Side chains at the interface of a minibinder and a DUF1579 protein

Our target is a DUF1579 domain-containing protein from Lacipirellula, or possibly one domain of it: MRLYMIALTAFALMGARTLVRAQEMPELPKPQQEHKWLEQLVGDWEAQIEAQMGPGQPPLKAKATQSSTMLGDRWLVATSDGEMMGQPMTSVLTIGFDPAKEKYVGTFIASCGNELWTYEGQVSTDGKKLVLDTEGPNMMAPGSTAKYRETIEVKDKDHYHFTSSIEGPDGKMVQFMTAEYTRKK

We start from this 90-residue minibinder: MLKLELKDNKGTLTLSSGKKVIVEKEGEEDLVFWFTVKSAETGKPLALIIVDAKTNMQMVMIFNNRDGLTDKDLIEIIDAIKEWIKEELQ

Computed backbone of the complex, before any changes:
Amino acid sequence: MRLYMIALTAFALMGARTLVRAQEMPELPKPQQEHKWLEQLVGDWEAQIEAQMGPGQPPLKAKATQSSTMLGDRWLVATSDGEMMGQPMTSVLTIGFDPAKEKYVGTFIASCGNELWTYEGQVSTDGKKLVLDTEGPNMMAPGSTAKYRETIEVKDKDHYHFTSSIEGPDGKMVQFMTAEYTRKK
Amino acid sequence: MLKLELKDNKGTLTLSSGKKVIVEKEGEEDLVFWFTVKSAETGKPLALIIVDAKTNMQMVMIFNNRDGLTDKDLIEIIDAIKEWIKEELQ
Repeated sequence: MRLYMIALTAFALMGARTLVRAQEMPELPKPQQEHKWLEQLVGDWEAQIEAQMGPGQPPLKAKATQSSTMLGDRWLVATSDGEMMGQPMTSVLTIGFDPAKEKYVGTFIASCGNELWTYEGQVSTDGKKLVLDTEGPNMMAPGSTAKYRETIEVKDKDHYHFTSSIEGPDGKMVQFMTAEYTRKK
Repeated sequence: MLKLELKDNKGTLTLSSGKKVIVEKEGEEDLVFWFTVKSAETGKPLALIIVDAKTNMQMVMIFNNRDGLTDKDLIEIIDAIKEWIKEELQ
């Protein structure tokens, strides 16, 4: 919205100064290194997903595919198609970086629910792990909300590891889902 | 409270919403029990419910669409499951 106001003002002044107009128009800031970090997640991926059923239990296993692209060199948009217990599930994950907040930001929506998940997070100091925090419906206590933490750890150009955890009543995080992503050719 | 009765690890509940569900015990280990919940009408999976009887805590994963389980539906099912577990451990 503010960019439109700036552009409109510059455009009106440009109409009065035809030879110097383009140099004086404000340009959008270029993407930062934090935006560029997301580019390593771009591509087509296969996911092997495991959901924890409890201590000592075999995990519930699922598979998905993911296609990820960059919007405007600023936003990762990851569309996933998979199934759980024979039911098709699709989702869209977005991740960007907000320079004003100095944080990664994102959203998640899925075909199986009505919740708009919103994330804030950071990349680790070694540059390999994105940690995203959110809050939403409590899978441990329906009718309440809980804090969730998701991690995306880049292993190499063709592999990344995903985890999801929920804050339990004692304040400790309980991991309930992992996924191994392998780049498709 | 609805009463869950399992025969061959499977039982039916009619929820206060009017929905009918099939609750199936999928397993147990170290006082942790897990159940699937399916629509009795369509056979579609609606939820996976894990109960740790040591802590009386649960974990719920929802697989529904617009005709899925509400929070009230889930609480009714969870309560029935916990009562069933309590009776089994006596």

The site is rich in methionine. One stretch of the target runs from Ala51 to Leu60 and includes a loop around Met53. Another loop runs from Met139 to Gly143, and Met84, Met85, Gln87, Cys112, Pro169 and Phe176 also line the site. At the outset, binder Trp34 and Ile50 rest on target Met53, the binder's fifth strand lies along target Met139 and Met140, and its helix covers target Pro142.

Every structure here is computed, and every effect on binding is a model's judgment of the interface, with nothing measured. Each step makes substitutions in the baseline, the best design so far, and is compared with it.

We begin with W34M and N64F. Binder Trp34, on the third strand, touches target Met53, while Asn64, in a loop, only grazes target Cys112. Predicted binding is improved, and this becomes the baseline. Met34 keeps the contact with Met53, Phe64 reaches target Gln87, and binder Ile75 settles against target Pro142. A flexible methionine may fit more easily than a bulky tryptophan, but we cannot divide the credit between the two substitutions.

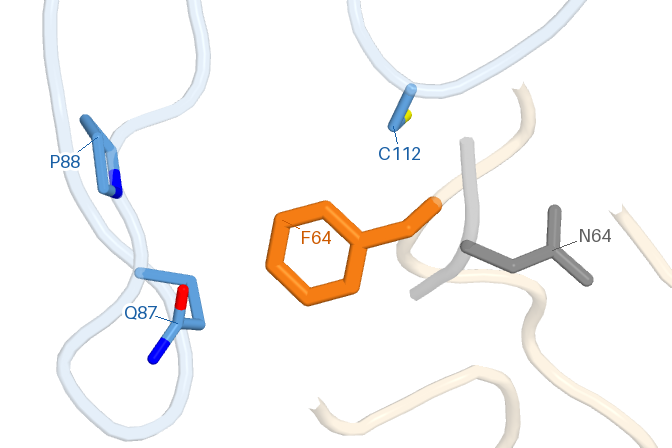
N64F near target Gln87, Pro88 and Cys112, with the old side chain in gray, the new one in orange and target residues in blue. Dashes in these pictures mark polar contacts in a single prediction; a bond that most other predictions lack is treated as absent in the text.

Next comes I50T, on the fourth strand, where the isoleucine lies against target Met53. The modelled interaction gets much stronger, and we carry Thr50 forward. Threonine still touches Met53 and adds a hydrogen bond to its backbone. Around it, binder Met59 gains contact with Met53, Leu48 meets target Leu60, and Met34 moves from Met53 to target Gln57, while binder Thr36 leaves target Met85. The likely explanation is that threonine keeps a branched shape for packing while offering a hydroxyl to an exposed piece of backbone.

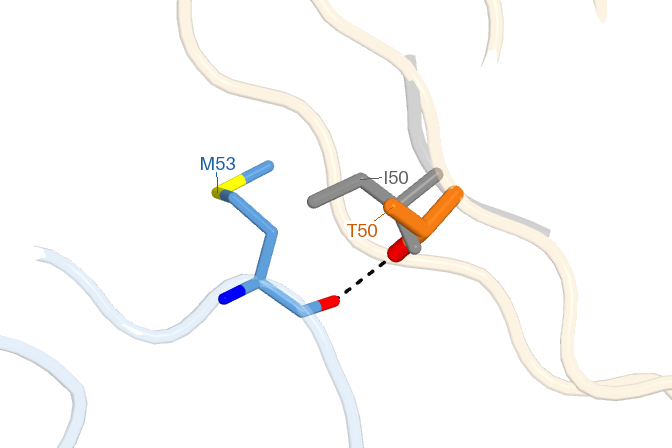
I50T beside target Met53.

Now take V32A. Binder Val32, on the third strand, touches target Pro55 and Gln57, and its backbone hydrogen-bonds to Gln57. Predicted binding is essentially unchanged, so the baseline stays. Alanine gives up the packing but keeps the hydrogen bond, and binder Thr50 picks up contact with Gln57. The valine side chain seems dispensable.

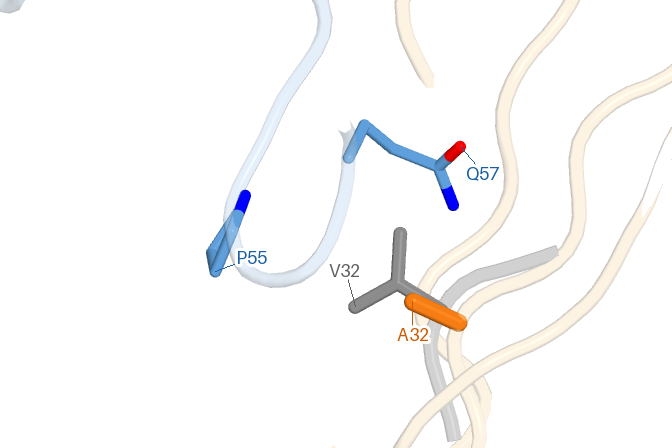
V32A with target Pro55 and Gln57.

The following step changes a run of loop residues with F63R, F64W and N65Y. Binder Phe63 sits against target Met84 and Met85. In this baseline Phe64 only skims target Cys112, and Asn65 lies at the fringe of Cys112 and Asn114. Predicted binding is sharply reduced, and the variant is dropped. The model finds no placement it trusts, so we have no new contacts to read. A charge facing two methionines could be costly, as could the added aromatic bulk, but both are guesses.

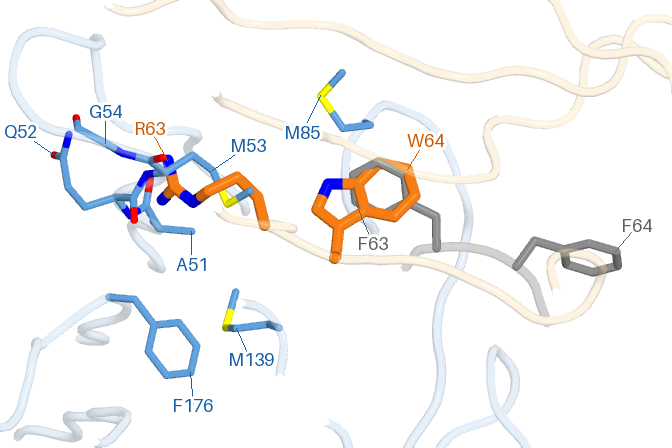
F63R and F64W, with the variant laid onto the earlier design's pose, among target residues including Met53, Met85, Met139 and Phe176.

Then we have E29H, L48F and V60W. Binder Glu29, on the second strand, touches target Gly56, and Leu48, on the fourth, touches target Met53 and Leu60. Val60, on the fifth, pairs backbone to backbone with target Met139 and leans on Pro142. The result is a far weaker modelled interaction, and we keep the baseline.

Here the binder shifts its pose. Trp60 now contacts target Gly54, Met139, Met140, Val174 and Phe176, while binder Met61 takes over the role Val60 had. Binder Gln58 loses its hydrogen bond to Met140, and Val32 its bond to Gln57. Phe48 retains only Met53, and His29 makes little contact. The strand appears to have slipped along its partner, perhaps to accommodate tryptophan, although that substitution is not tested alone.

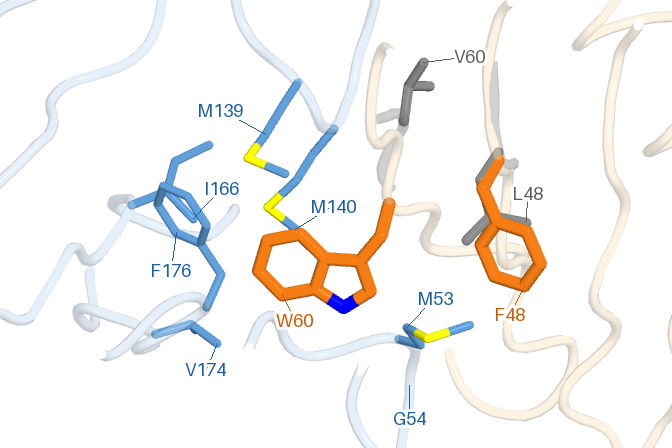
V60W and L48F, with the old binder laid onto the new pose, among target residues including Met53, Met139, Met140 and Phe176.

V32A returns, this time with F63M. Recall that binder Val32 touches target Pro55 and Gln57, and Phe63 touches target Met84 and Met85. The pair leaves predicted binding about where it was, and neither is adopted. Ala32 makes only glancing contact, while Met63 holds on to Met85. Position 63 apparently does not need a ring, since another hydrophobic side chain can stand in.

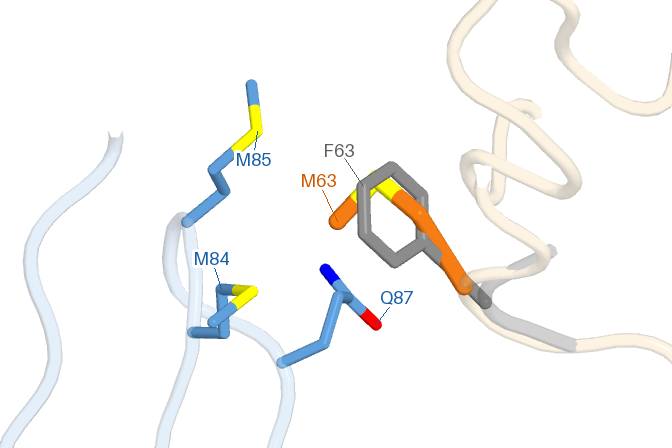
F63M with target Met84, Met85 and Gln87.

Consider K44R, L48F and L74Y together. Binder Lys44, in a loop, just brushes target Gln87, Leu48 touches target Met53 and Leu60, and Leu74, on the helix, rests on target Pro142. The modelled interaction gets weaker, so we set these aside. Yet Arg44 now lies against Gln87, Phe48 extends to target Met85, and Tyr74 still covers Pro142. The losses are elsewhere, including binder Val32's hydrogen bond to target Gln57 and Met57's contact with target Pro169. The larger side chains may disturb the overall fit, even though each finds a partner.

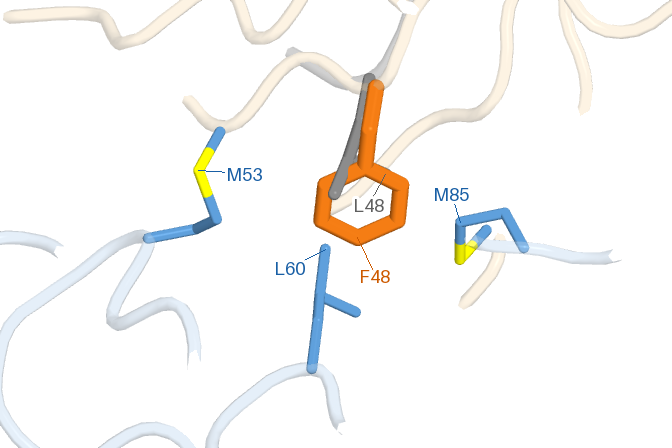
L48F with target Met53, Leu60 and Met85.

We turn to K38R, on the third strand, where the lysine has no consistent contact with the target. There is no real change in predicted binding, and the baseline stands. Arginine keeps the positive charge and only grazes target Met85, which probably gives it little to contribute.

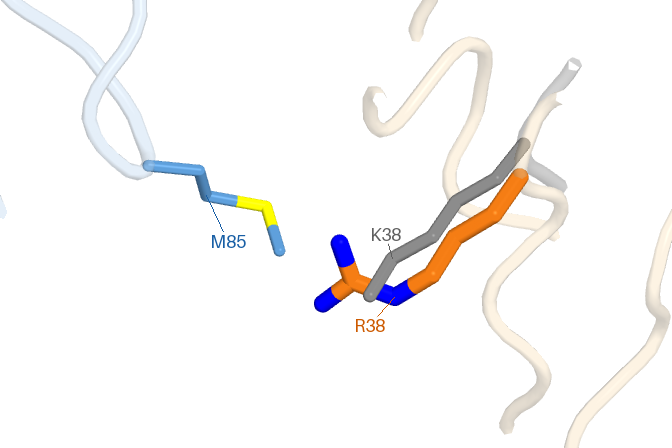
K38R near target Met85.

Now V32A and F63M are joined by F64N. Binder Val32 starts against target Pro55 and Gln57, Phe63 against Met84 and Met85, and Phe64 at the edge of Cys112. Predicted binding is improved, and all three enter the baseline. Ala32 touches target Gly56, the backbone hydrogen bond to Gln57 now comes from binder Phe33, and Met63 contacts both Met84 and Met85.

Since V32A and F63M together were neutral, restoring the original Asn64 makes the difference in this background. It only brushes target Gln87 and Cys112, so its own contacts do not explain the gain. Perhaps a small polar residue lets the loop settle better. Notice that Phe64 arrived in a successful step, and still proves worth removing.

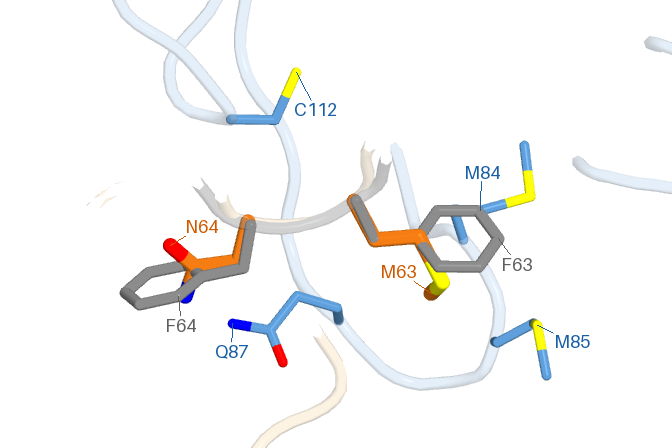
F63M and F64N with target Met84, Met85, Gln87 and Cys112.

The next substitution is E29T, at a binder glutamate that by now hardly reaches target Gly56. The modelled interaction holds level, and we keep Glu29. Threonine is just as peripheral, and although binder Met34 loses target Gln57 and Leu48 loses Leu60, no clear cost appears. The negative charge seems to matter little here.

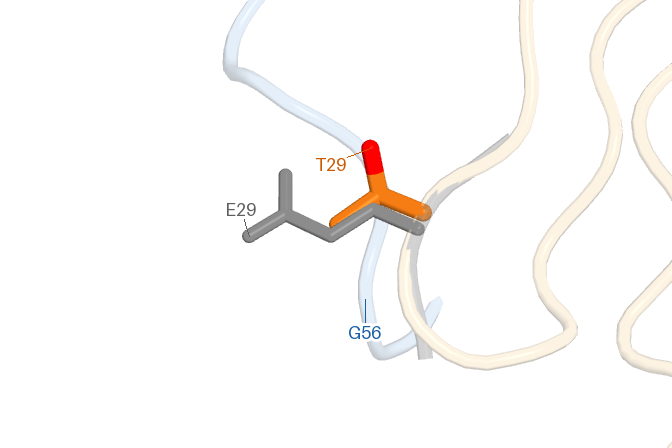
E29T near target Gly56.

With Q58A and R66K we return to the fifth strand and the loop after it. Binder Gln58 lies against target Met140 and hydrogen-bonds to its backbone, whereas Arg66 has no lasting contact. Predicted binding is reduced, and the pair is discarded. Alanine cannot make that side-chain hydrogen bond and scarcely reaches Met139 or Met140. Lys66 stays clear of the target, so losing the glutamine is the likelier cause, though it is not isolated.

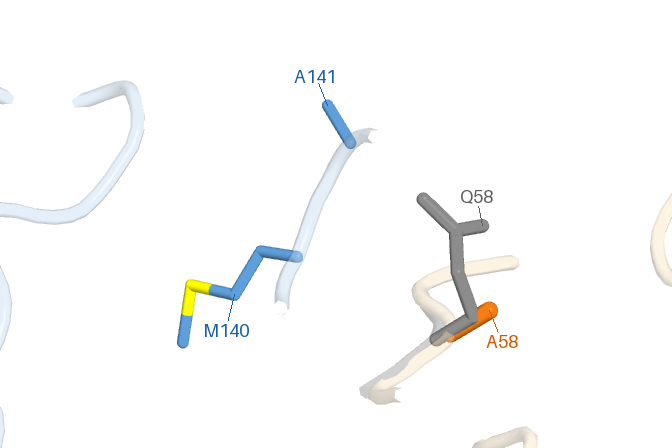
Q58A with target Met140 and Ala141.

On the helix we try D71E. Binder Asp71 touches target Pro142 and Gly143 and hydrogen-bonds to the Gly143 backbone. Predicted binding comes out much the same, and Asp71 stays. Glutamate reproduces those interactions, suggesting that the carboxylate can find its partner from either length of side chain.

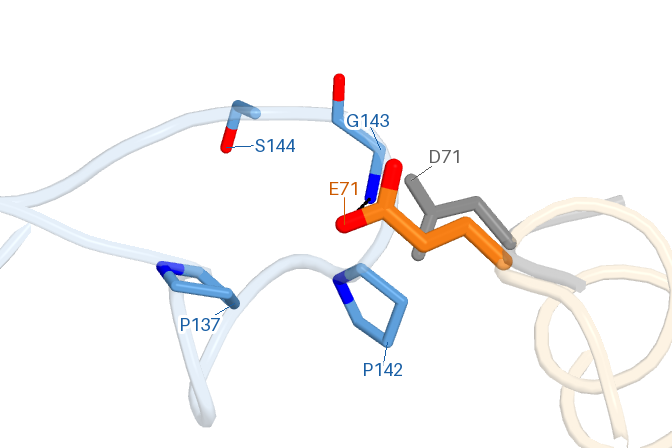
D71E with target Pro137, Pro142, Gly143 and Ser144.

Back on the third strand, A32S replaces an alanine that touches target Gly56. The modelled interaction is neither clearly stronger nor weaker, so the baseline remains. Serine hydrogen-bonds to the backbone of target Pro55 and to Gln57, but binder Phe33 loses its bond to Gln57, and Leu48 leaves target Leu60. The gains and losses may simply cancel.

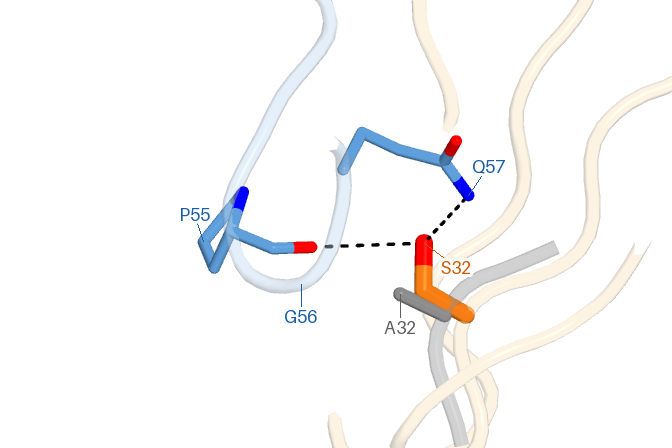
A32S with target Pro55, Gly56 and Gln57.

Another step combines M57F and Q58R. Binder Met57 touches target Pro169, and Gln58 makes its hydrogen bond to the Met140 backbone. We get a weaker modelled interaction and keep neither substitution. Phe57 contacts target Met53, Gly54, Pro55 and Met140 in place of Pro169, while Arg58 makes only faint contact and no hydrogen bond. Binder Ala32 and Phe33 also lose their hold on target Gly56 and Gln57. Both replacements for Gln58 have now lost the same bond, which suggests that it matters, though the phenylalanine could share the blame.

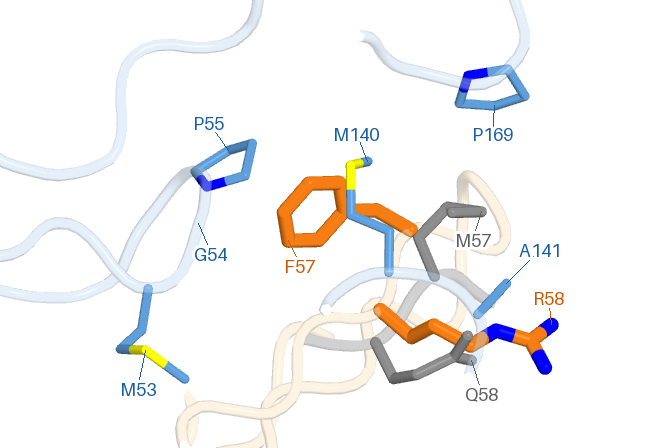
M57F and Q58R among target residues including Met53, Pro55, Met140 and Pro169.

Now consider P45S, T50V and D52S. Binder Pro45, in a loop, lightly touches target Gln87, and Asp52, on the fourth strand, skims target Pro55. Thr50 contacts target Met53 and Gln57 and hydrogen-bonds to the Met53 backbone. Predicted binding is greatly reduced, and the baseline is retained. Ser45 remains marginal, and Ser52 gains a hydrogen bond to Gln57, but binder Ala32, Phe33 and Met57 lose their partners. Val50 touches Met53 and Leu60 without the hydrogen bond. Valine is nearly threonine's shape but lacks its hydroxyl, so this fits the lesson of I50T, even with other substitutions present.

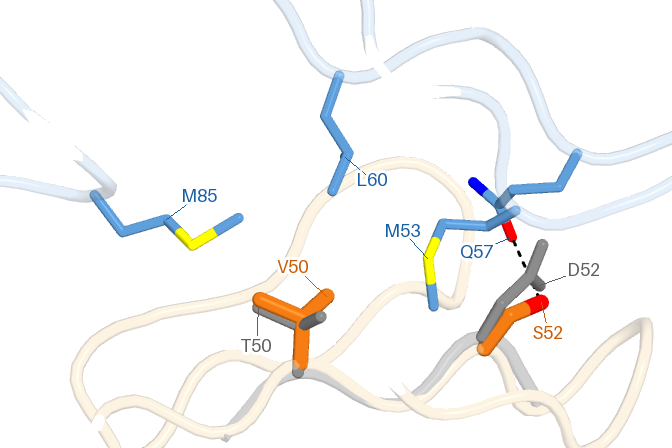
T50V and D52S, with the old binder laid onto the new pose, near target Met53, Gln57, Leu60 and Met85.

That leaves the best design, which carries V32A, W34M, I50T and F63M, with position 64 back at asparagine: MLKLELKDNKGTLTLSSGKKVIVEKEGEEDLAFMFTVKSAETGKPLALITVDAKTNMQMVMIMNNRDGLTDKDLIEIIDAIKEWIKEELQ

Its interface is modelled with confidence, and its predicted binding is far stronger than that of the starting design.

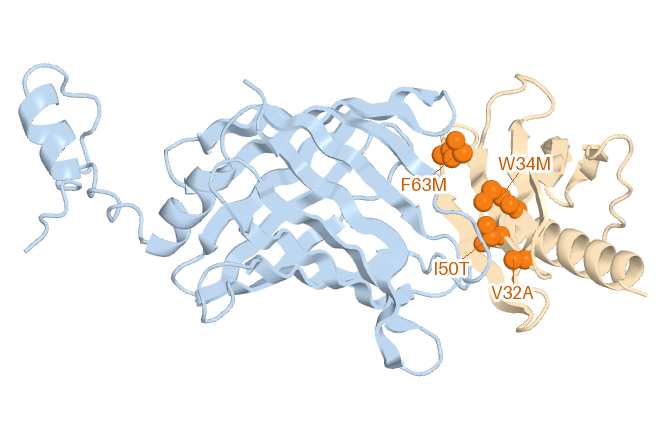
The whole final complex, with the target in pale blue, the binder in pale orange and side chains that differ from the start as orange spheres.

So what does this target want? The predictions favor a binder that hydrogen-bonds to the backbone of its loops and surrounds those bonds with moderately sized hydrophobic side chains. The clearest preference is threonine at binder position 50, facing target Met53. They also favor keeping Gln58 for the backbone of target Met140 and Val60 paired with Met139. Either aspartate or glutamate at 71 serves target Gly143.

For packing, the favored design sets binder Leu48, Met59 and Met61 around target Met53, Met34 against Leu60, Met57 against Pro169, and Met63 against Met84 and Met85. Leu74, Ile75 and Ile78 cover target Pro142, although most of these packing residues were never varied alone. Binder position 32 accepts alanine, valine or serine, positions 29 and 38 tolerate the single substitutions tried, and 64 does better as asparagine than as phenylalanine once Ala32 and Met63 are in place.

The predictions argue against giving up the hydrogen bonds at 50 and 58. With less certainty, since these substitutions came in groups, they also argue against large aromatics at 48, 57, 60 and 74, and against loading the loop from 63 to 65 with charge and bulk.